# Fitting a nanobody to the strands of a DUF2283 protein

A surface built mostly of β-strands poses a mixed chemical problem: hydrophobic side chains need covering, while nearby charges and backbone groups need partners to replace the water they lose. Here that surface belongs to a DUF2283 domain-containing protein from Candidatus Woesearchaeota, and the binder is a nanobody.

Target sequence: MAKTLKGKGEIMYDFKYDILTIRMKDRNYSRSLKFRNFVADIDDKDYITGVRIFDASKVFDADKYILKKIYHADFSASVDDKHIVVELKFVSRYRNKILPLISDSKNFISNFSADVKSHMKLINSTTECKIEA

Starting nanobody: QVQLQESGGGLVQPGGSLRLSCAASGDTSRIWLMGWYRQAPGHQRELVAVKVGEDKTDYTESVKGRFTISRDNARKMVYLQMNSLKPEDTAVYYCNALKLPSRFTSGRLISYWGQGTQVTVSS

Computed backbone of the complex, before any changes:
């Protein structure tokens, strides 16, 4: 049975390098797994507790100032026997639009075999994180 | 597919109150955000209120202190209590729902709209 880790986190946007970083609070970082468009950060209990998204403005097709102004976000990461699924959804406040709130979501999916999963030392789990910016 | 049905509109005098209701039906399992927008003749549709998570609500400035949005997730309902109504609040009010993509697909939020309910504030 998969275990669920819940907690609060932080979201940070590096404007210069266009990197969106999500990190759950009060976890001890252990290692990272690099995928095509994102890095998963894993704690010492083998939960995914953070994500770094490169070229974030292109990934979300969003103005960099939208990413700078994220107001609310939810992060979910799940691992099963074949998949890592990371779901990030956010609300940003952007003053010069008719719709002053901009919302978006993105799923990042990576597939692997059981042998690869064991080598990566991933456990079946779900992490749910609420982020206040 | 999500269907949204508004109710509660009508004619009211300045200073009066109305309560709008919106019921969501169909495939409602991944509705993330719900809110209210309005459109007066000759104007673009504008935000009125949106419930952003359980403890956060955004209102357009002109309605702060007068309007209250609430949401009943179990019943898939969103409400707008409108107090101290002004002639400037006259518009068609639309319910909006943002639905998350399936977890195993890459995609964007899908926006659903109701048909609208008319609110008229006049003497």
């Amino acid at each position: 049975m998969a275990k669920t880790l819940k907690g609060k986190g932080e979201i940070m946007y590096d404007f210069k390098y266009d990197i969106l970083t999500i990190r759950m609070k009060d976890r001890n970082y252990s290692r990272s797994l690099k995928f095509r468009n994102f890095v998963a950060d894993i704690d010492d209990k083998d939960y995914i507790t953070g994500v770094r998204i490169f070229d974030a403005s292109k990934v979300f097709d969003a103005d960099k100032y939208i990413l700078k102004k994220i107001y609310h976000a939810d992060f979910s990461a799940s691992v099963d026997d074949k998949h890592i699924v990371v779901e990030l959804k956010f609300v940003s406040r952007y003053r010069n639009k008719i719709l002053p709130l901009i919302s978006d979501s993105k799923n990042f999916i990576s597939n692997f075999s059981a042998d690869v999963k064991s080598h990566m030392k991933l456990i079946n789990s779900t992490t749910e994180c609420k982020i206040e910016a | 597919q999500v269907q949204l049905q508004e109710s509660g509109g009508g004619l009211v005098q300045p200073g009066g109150s109305l309560r709008l209701s919106c019921a969501a039906s169909g495939d409602t399992s991944r509705i993330w955000l719900m809110g209210w927008y309005r459109q007066a003749p000759g104007h673009q549709r504008e935000l009125v209120a949106v419930k952003v998570g359980e403890d956060k609500t955004d209102y357009t400035e002109s309605v702060k202190g007068r309007f209250t949005i609430s949401r009943d997730n179990a019943r898939k309902m969103v409400y707008l209590q409108m107090n101290s109504l002004k002639p400037e609040d006259t518009a068609v009010y639309y319910c909006n729902a943002l639905k998350l993509p399936s977890r195993f697909t890459s995609g964007r939020l899908i926006s659903y709209w109701g048909q609208g309910t008319q609110v008229t504030v006049s003497s």

Every structure and binding verdict here comes from computation, not experiment. Numbering is sequential along each chain, without an antibody scheme. The starting nanobody, with its binding loops CDR1, CDR2 and CDR3, is the current lead as the trials begin.

## Trial 1: p.Trp32His and p.Arg103Ser

With p.Trp32His and p.Arg103Ser, predicted affinity is far lower than the current lead's. In the lead, CDR1's Trp32 rests against target Lys89, Phe90 and Val91, while CDR3's Arg103 forms a salt bridge with target Glu87. Both replacements are smaller and probably sacrifice these contacts, but the variant cannot be placed reliably.

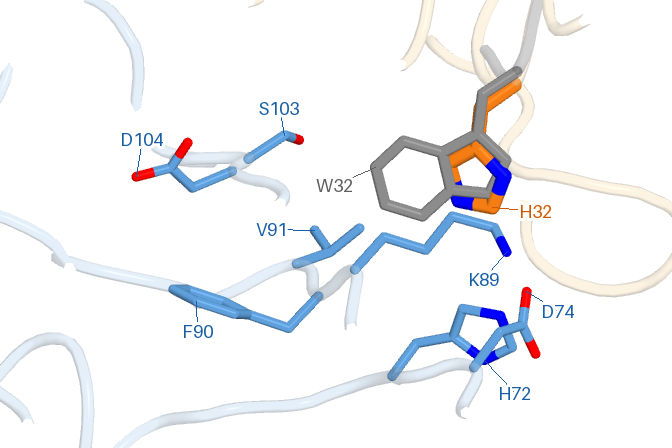
The p.Trp32His mutation is overlaid on the earlier pose near target Lys89, Phe90 and Val91, with the old side chain gray, the new orange and the target blue. Each close-up shows one of several predicted models, with close polar atoms joined by dashes; some don't hold up in repeat predictions, and the text doesn't count them.

## Trial 2: p.Trp32Phe and p.Val52Arg

Combining p.Trp32Phe and p.Val52Arg is expected to give a much weaker binder. Phenylalanine keeps a smaller aromatic ring in CDR1, and arginine puts a long, charged chain where CDR2's Val52 meets target His72. Either could disturb the fit, and no dependable pose emerges.

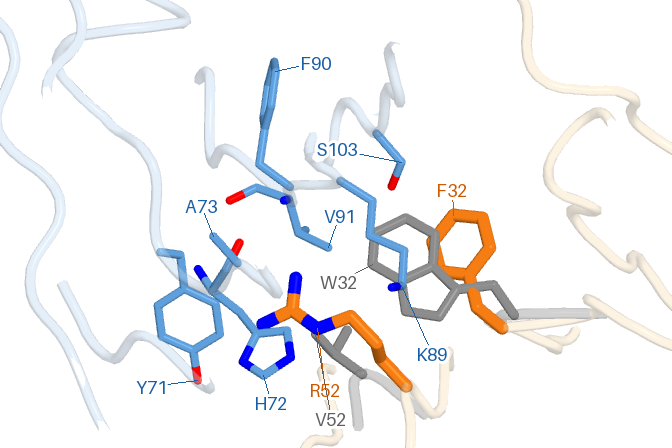
The p.Trp32Phe and p.Val52Arg mutations are overlaid on the earlier pose near target His72 and Phe90.

## Trial 3: p.Pro101Ile and p.Gly107Gln

The CDR3 pair p.Pro101Ile and p.Gly107Gln lowers predicted affinity sharply. Both original residues only graze the target around Ser105, and the new pose is uncertain, so contacts explain little. Proline's rigidity or glycine's backbone freedom may help shape the loop.

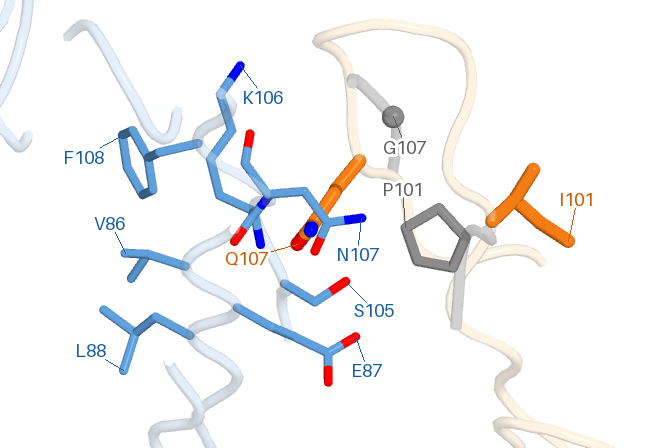
The p.Pro101Ile and p.Gly107Gln mutations are overlaid on the earlier pose near target Glu87, Ser105 and Asn107.

## Trial 4: p.Trp32Gln and p.Ser106Trp

A nanobody carrying p.Trp32Gln and p.Ser106Trp is expected to be a far weaker binder. Glutamine removes the aromatic face from CDR1, while tryptophan adds bulk at a CDR3 position with no lasting target contact. Without a trustworthy pose, lost packing and crowding both remain possible.

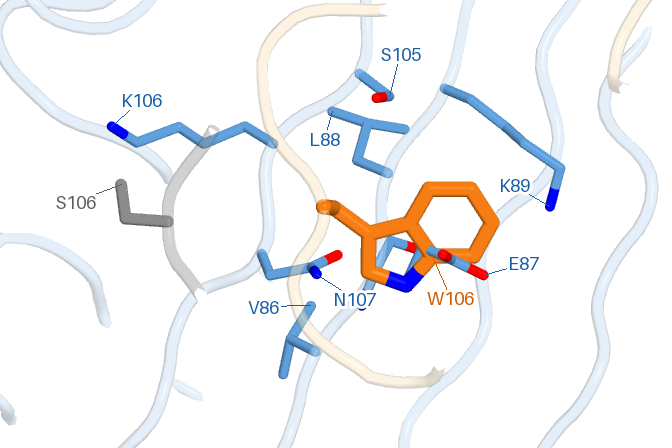
The p.Ser106Trp mutation is overlaid on the earlier pose near target Glu87 and Ser105.

## Trial 5: p.Pro101Leu and p.Ser106Asp

After p.Pro101Leu and p.Ser106Asp, predicted affinity is again much lower. Neither original residue grips the target, and the variant's placement is unresolved. As in trial 3, losing proline might loosen CDR3, although the added charge could also matter.

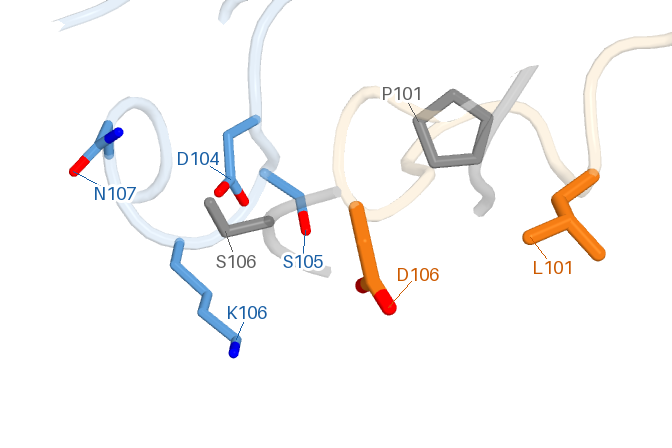
The p.Pro101Leu and p.Ser106Asp mutations appear with target Asp104, Ser105 and Asn107.

## Trial 6: p.Gly53Ser and p.Asp58Phe

With p.Gly53Ser and p.Asp58Phe in CDR2, predicted affinity is higher, and this design becomes the current lead. Binder Ser53 settles against target His72, where glycine makes no stable contact. Binder position 58 trades packing on target Tyr71 and a salt bridge to Arg93 for packing against Arg93 and Ile98. A phenyl ring plausibly suits both isoleucine and arginine's hydrocarbon stem.

The nanobody also shifts, gaining contacts with target Pro100 and Ile102 while losing backbone hydrogen bonds to Asn107. Neither mutation can be credited alone.

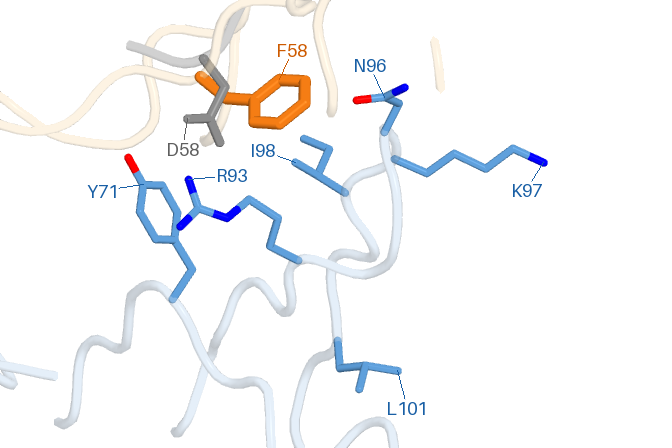
The p.Asp58Phe mutation appears with target Tyr71, Arg93 and Ile98.

## Trial 7: p.Trp32Tyr and p.Arg108Gly

Adding p.Trp32Tyr and p.Arg108Gly to the current lead makes predicted affinity far lower. The lead's Trp32 now also reaches target Pro100 and Ile102, a span tyrosine may not cover. CDR3's Arg108 has no persistent partner in that pose, but glycine could slacken the loop. The variant has no reliable pose to check either idea against.

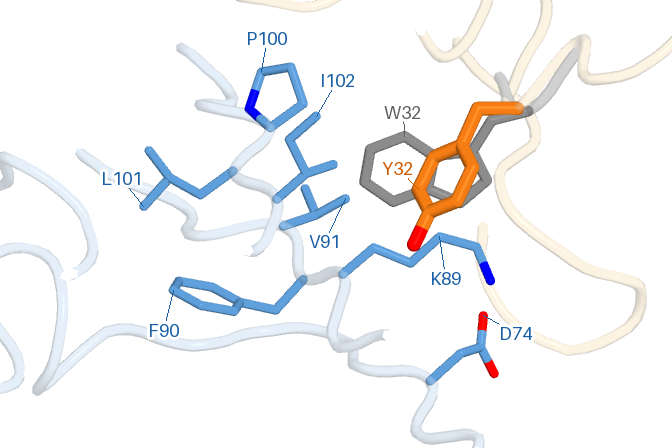
The p.Trp32Tyr mutation is overlaid on the earlier pose near target Phe90, Pro100 and Ile102.

## Trial 8: p.Trp32Tyr and p.Ser106Glu

Pairing p.Trp32Tyr with p.Ser106Glu is also expected to yield a much weaker binder. In the current lead, Ser106 hydrogen-bonds to target Asp104 and Ser105. Glutamate might repel that aspartate, compounding the loss of tryptophan, though the new contacts cannot be established.

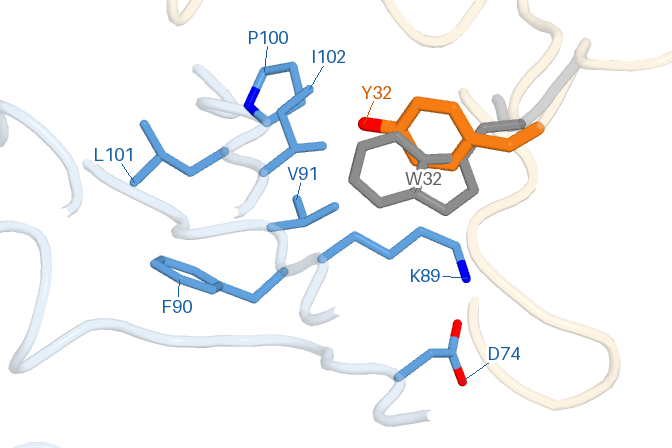
The p.Trp32Tyr mutation is overlaid on the earlier pose near target Lys89, Phe90 and Val91.

## Trial 9: p.Thr57Ala and p.Phe104Tyr

The variant with p.Thr57Ala and p.Phe104Tyr is expected to be a much stronger binder and becomes the current lead. In CDR3, Tyr104 covers target His83 and Val85, whereas phenylalanine in the preceding lead covers only Val85. A hydroxyl-bearing ring may suit this partly polar patch. In CDR2, position 57 loses its backbone hydrogen bond to target Tyr71 and now merely brushes it.

The pose moves too, bringing framework Tyr37 and Glu46 against target Leu99 and Ile98, respectively. The gain could reflect either mutation and the accompanying repositioning.

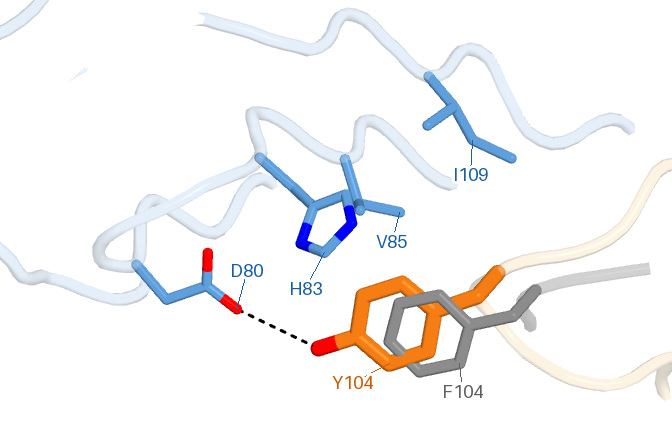
The p.Phe104Tyr mutation appears with target Asp80, His83 and Val85.

## Trial 10: p.Trp32Met and p.Ser53Lys

Introducing p.Trp32Met and p.Ser53Lys leaves predicted affinity far below the current lead's. Methionine is hydrophobic but lacks the flat face that tryptophan presents to target Lys89, Phe90, Val91 and Ser103. Binder Ser53 lies near target Glu132, yet no credible pose supports a salt bridge from the new lysine.

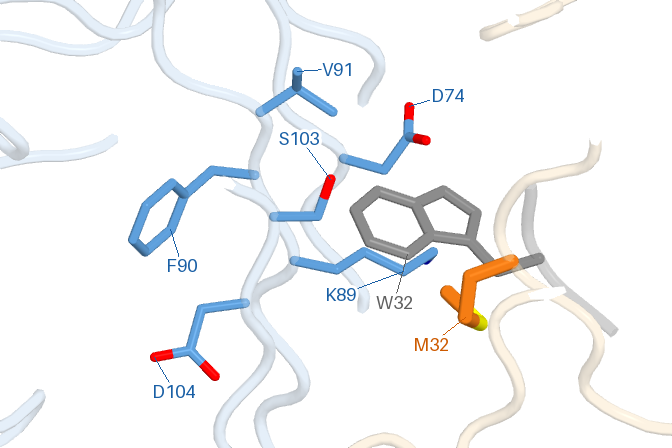
The p.Trp32Met mutation is overlaid on the earlier pose near target Lys89, Val91 and Ser103.

## Trial 11: p.Phe58Ala and p.Leu109Trp

Together, p.Phe58Ala and p.Leu109Trp are expected to make a far weaker binder. Binder Ala58 keeps target Tyr71 and gains Ile98 but loses Arg93, Pro100 and Leu101. As the pose shifts, CDR3 position 109 leaves target Ser103, Asp104 and Ser105 for Pro100 and Ile102. One side chain may be too small for its site, the other too large.

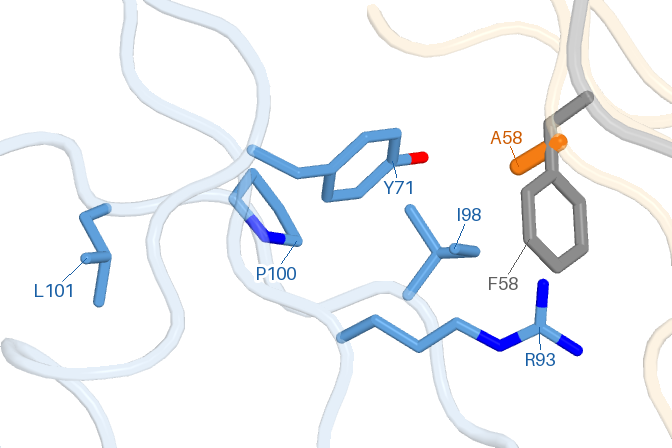
The p.Phe58Ala mutation appears with target Tyr71, Arg93 and Leu101.

## Trial 12: p.Ala57Phe and p.Thr105Leu

For p.Ala57Phe with p.Thr105Leu, predicted affinity is lower. Binder Phe57 regains the backbone hydrogen bond to target Tyr71, but Leu105 in CDR3 loses threonine's backbone bond to target Asn107, which the current lead has recovered. That loss, or the shift that breaks the Tyr37 and Glu46 framework contacts, may outweigh the gain.

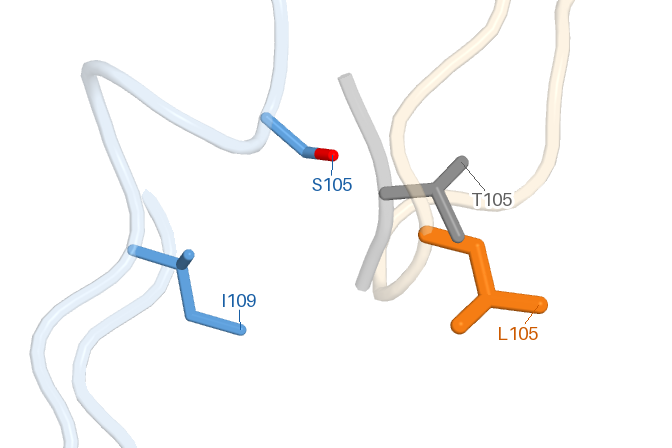
The p.Thr105Leu mutation appears with target Ser105 and Ile109.

## Trial 13: p.Arg30His and p.Arg103Asn

The mutations p.Arg30His and p.Arg103Asn bring a steep fall in predicted affinity. In the current lead, CDR1's Arg30 and CDR3's Arg103 both pair with target Glu87, and Arg103 also hydrogen-bonds to target Ser76, Ser78 and Asn107. Neither replacement holds a target contact in the shifted pose, probably for lack of reach and charge.

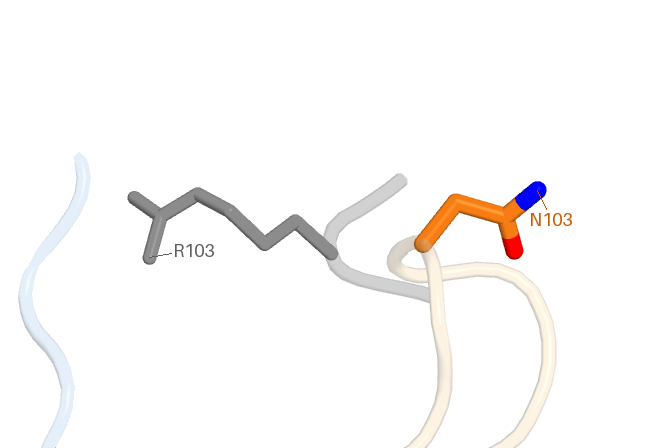
The p.Arg103Asn mutation is shown with the old binder laid onto the new pose and no target residue close enough to draw.

## Trial 14: p.Arg30His and p.Tyr104Trp

With p.Arg30His and p.Tyr104Trp, the nanobody is expected to be a much weaker binder. Its Trp104 keeps target His83 and Val85 and adds Ile109, but His30 loses the salt bridge to target Glu87, and the pose changes. The extra packing apparently cannot compensate, and the larger ring may itself displace the binder.

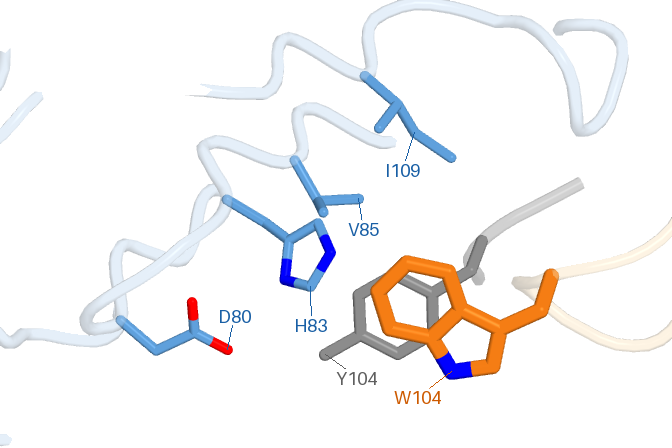
The p.Tyr104Trp mutation appears with target His83, Val85 and Ile109.

## Trial 15: p.Phe58Val and p.Arg103Tyr

When p.Phe58Val accompanies p.Arg103Tyr, predicted affinity is lower. Binder Val58 retains target Tyr71 and Leu101 but misses Arg93 and Pro100. Binder Tyr103 keeps hydrogen bonds to target Ser78 and Asn107 and lies against Val85 and Glu87, without the salt bridge. This partial mimicry may explain why the loss is milder than in trial 13.

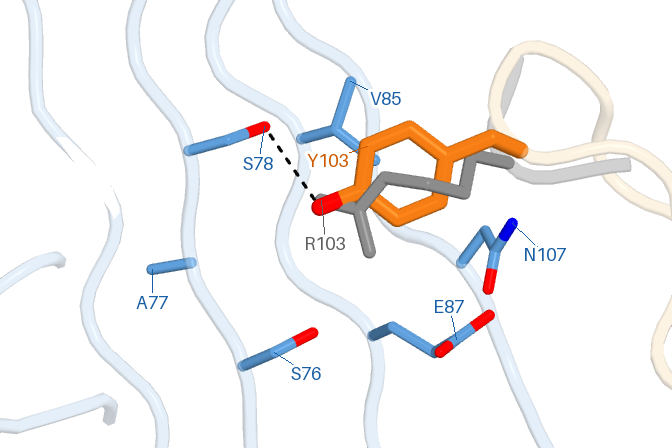
The p.Arg103Tyr mutation appears with target Ser78, Val85 and Glu87.

## Trial 16: p.Ser53Tyr and p.Thr105Leu

Making p.Ser53Tyr and p.Thr105Leu gives a far lower predicted affinity. Binder Tyr53 exchanges glancing contacts with target His72 and Glu132 for similarly light ones with Asp74 and Lys89. Binder Leu105 again loses the bond to target Asn107, and the pose moves. Because that bond involves backbone, leucine may act by altering the loop's position.

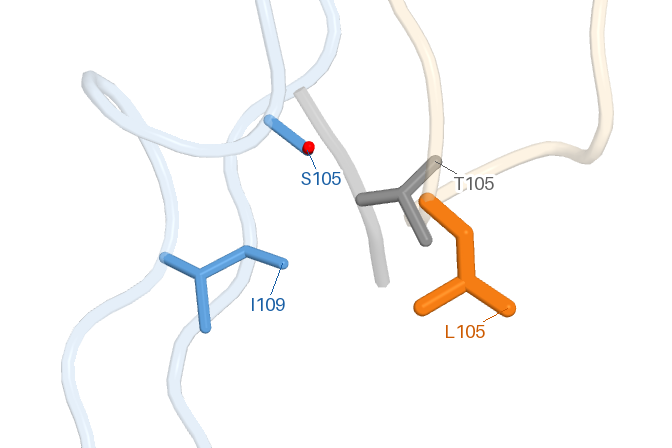
The p.Thr105Leu mutation appears with target Ser105 and Ile109.

## What this target wants from a binder

The best predicted design comes from trial 9 and carries p.Gly53Ser, p.Thr57Ala, p.Asp58Phe and p.Phe104Tyr. Its interface is confidently modelled, and it is expected to be a much stronger binder than the starting nanobody.

Final nanobody: QVQLQESGGGLVQPGGSLRLSCAASGDTSRIWLMGWYRQAPGHQRELVAVKVSEDKAFYTESVKGRFTISRDNARKMVYLQMNSLKPEDTAVYYCNALKLPSRYTSGRLISYWGQGTQVTVSS

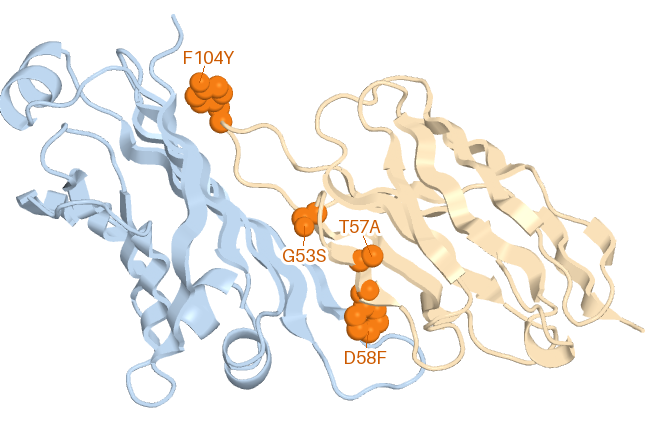
The final complex shows the target in pale blue, the binder in pale orange and the side chains changed from the start as orange spheres.

Because mutations come in pairs, preferences at single positions remain inferences. The predictions favor aromatic side chains at three binder positions: Trp32 over target Lys89, Phe90 and Val91; Phe58 among target Tyr71, Arg93, Pro100 and Leu101; and Tyr104 against target His83 and Val85. They also favor long, positive side chains at binder positions 30 and 103 facing target Glu87, and a framework seated on the target's hydrophobic loop from Ile98 to Leu101.

In CDR3, they favor keeping Pro101, Thr105, Ser106, Gly107 and Leu109, along with the backbone hydrogen bonds to target Asn107. They argue against replacing the binder's Trp32, even with another aromatic, shrinking Phe58, removing either arginine that meets Glu87, or adding bulk or negative charge at binder position 106.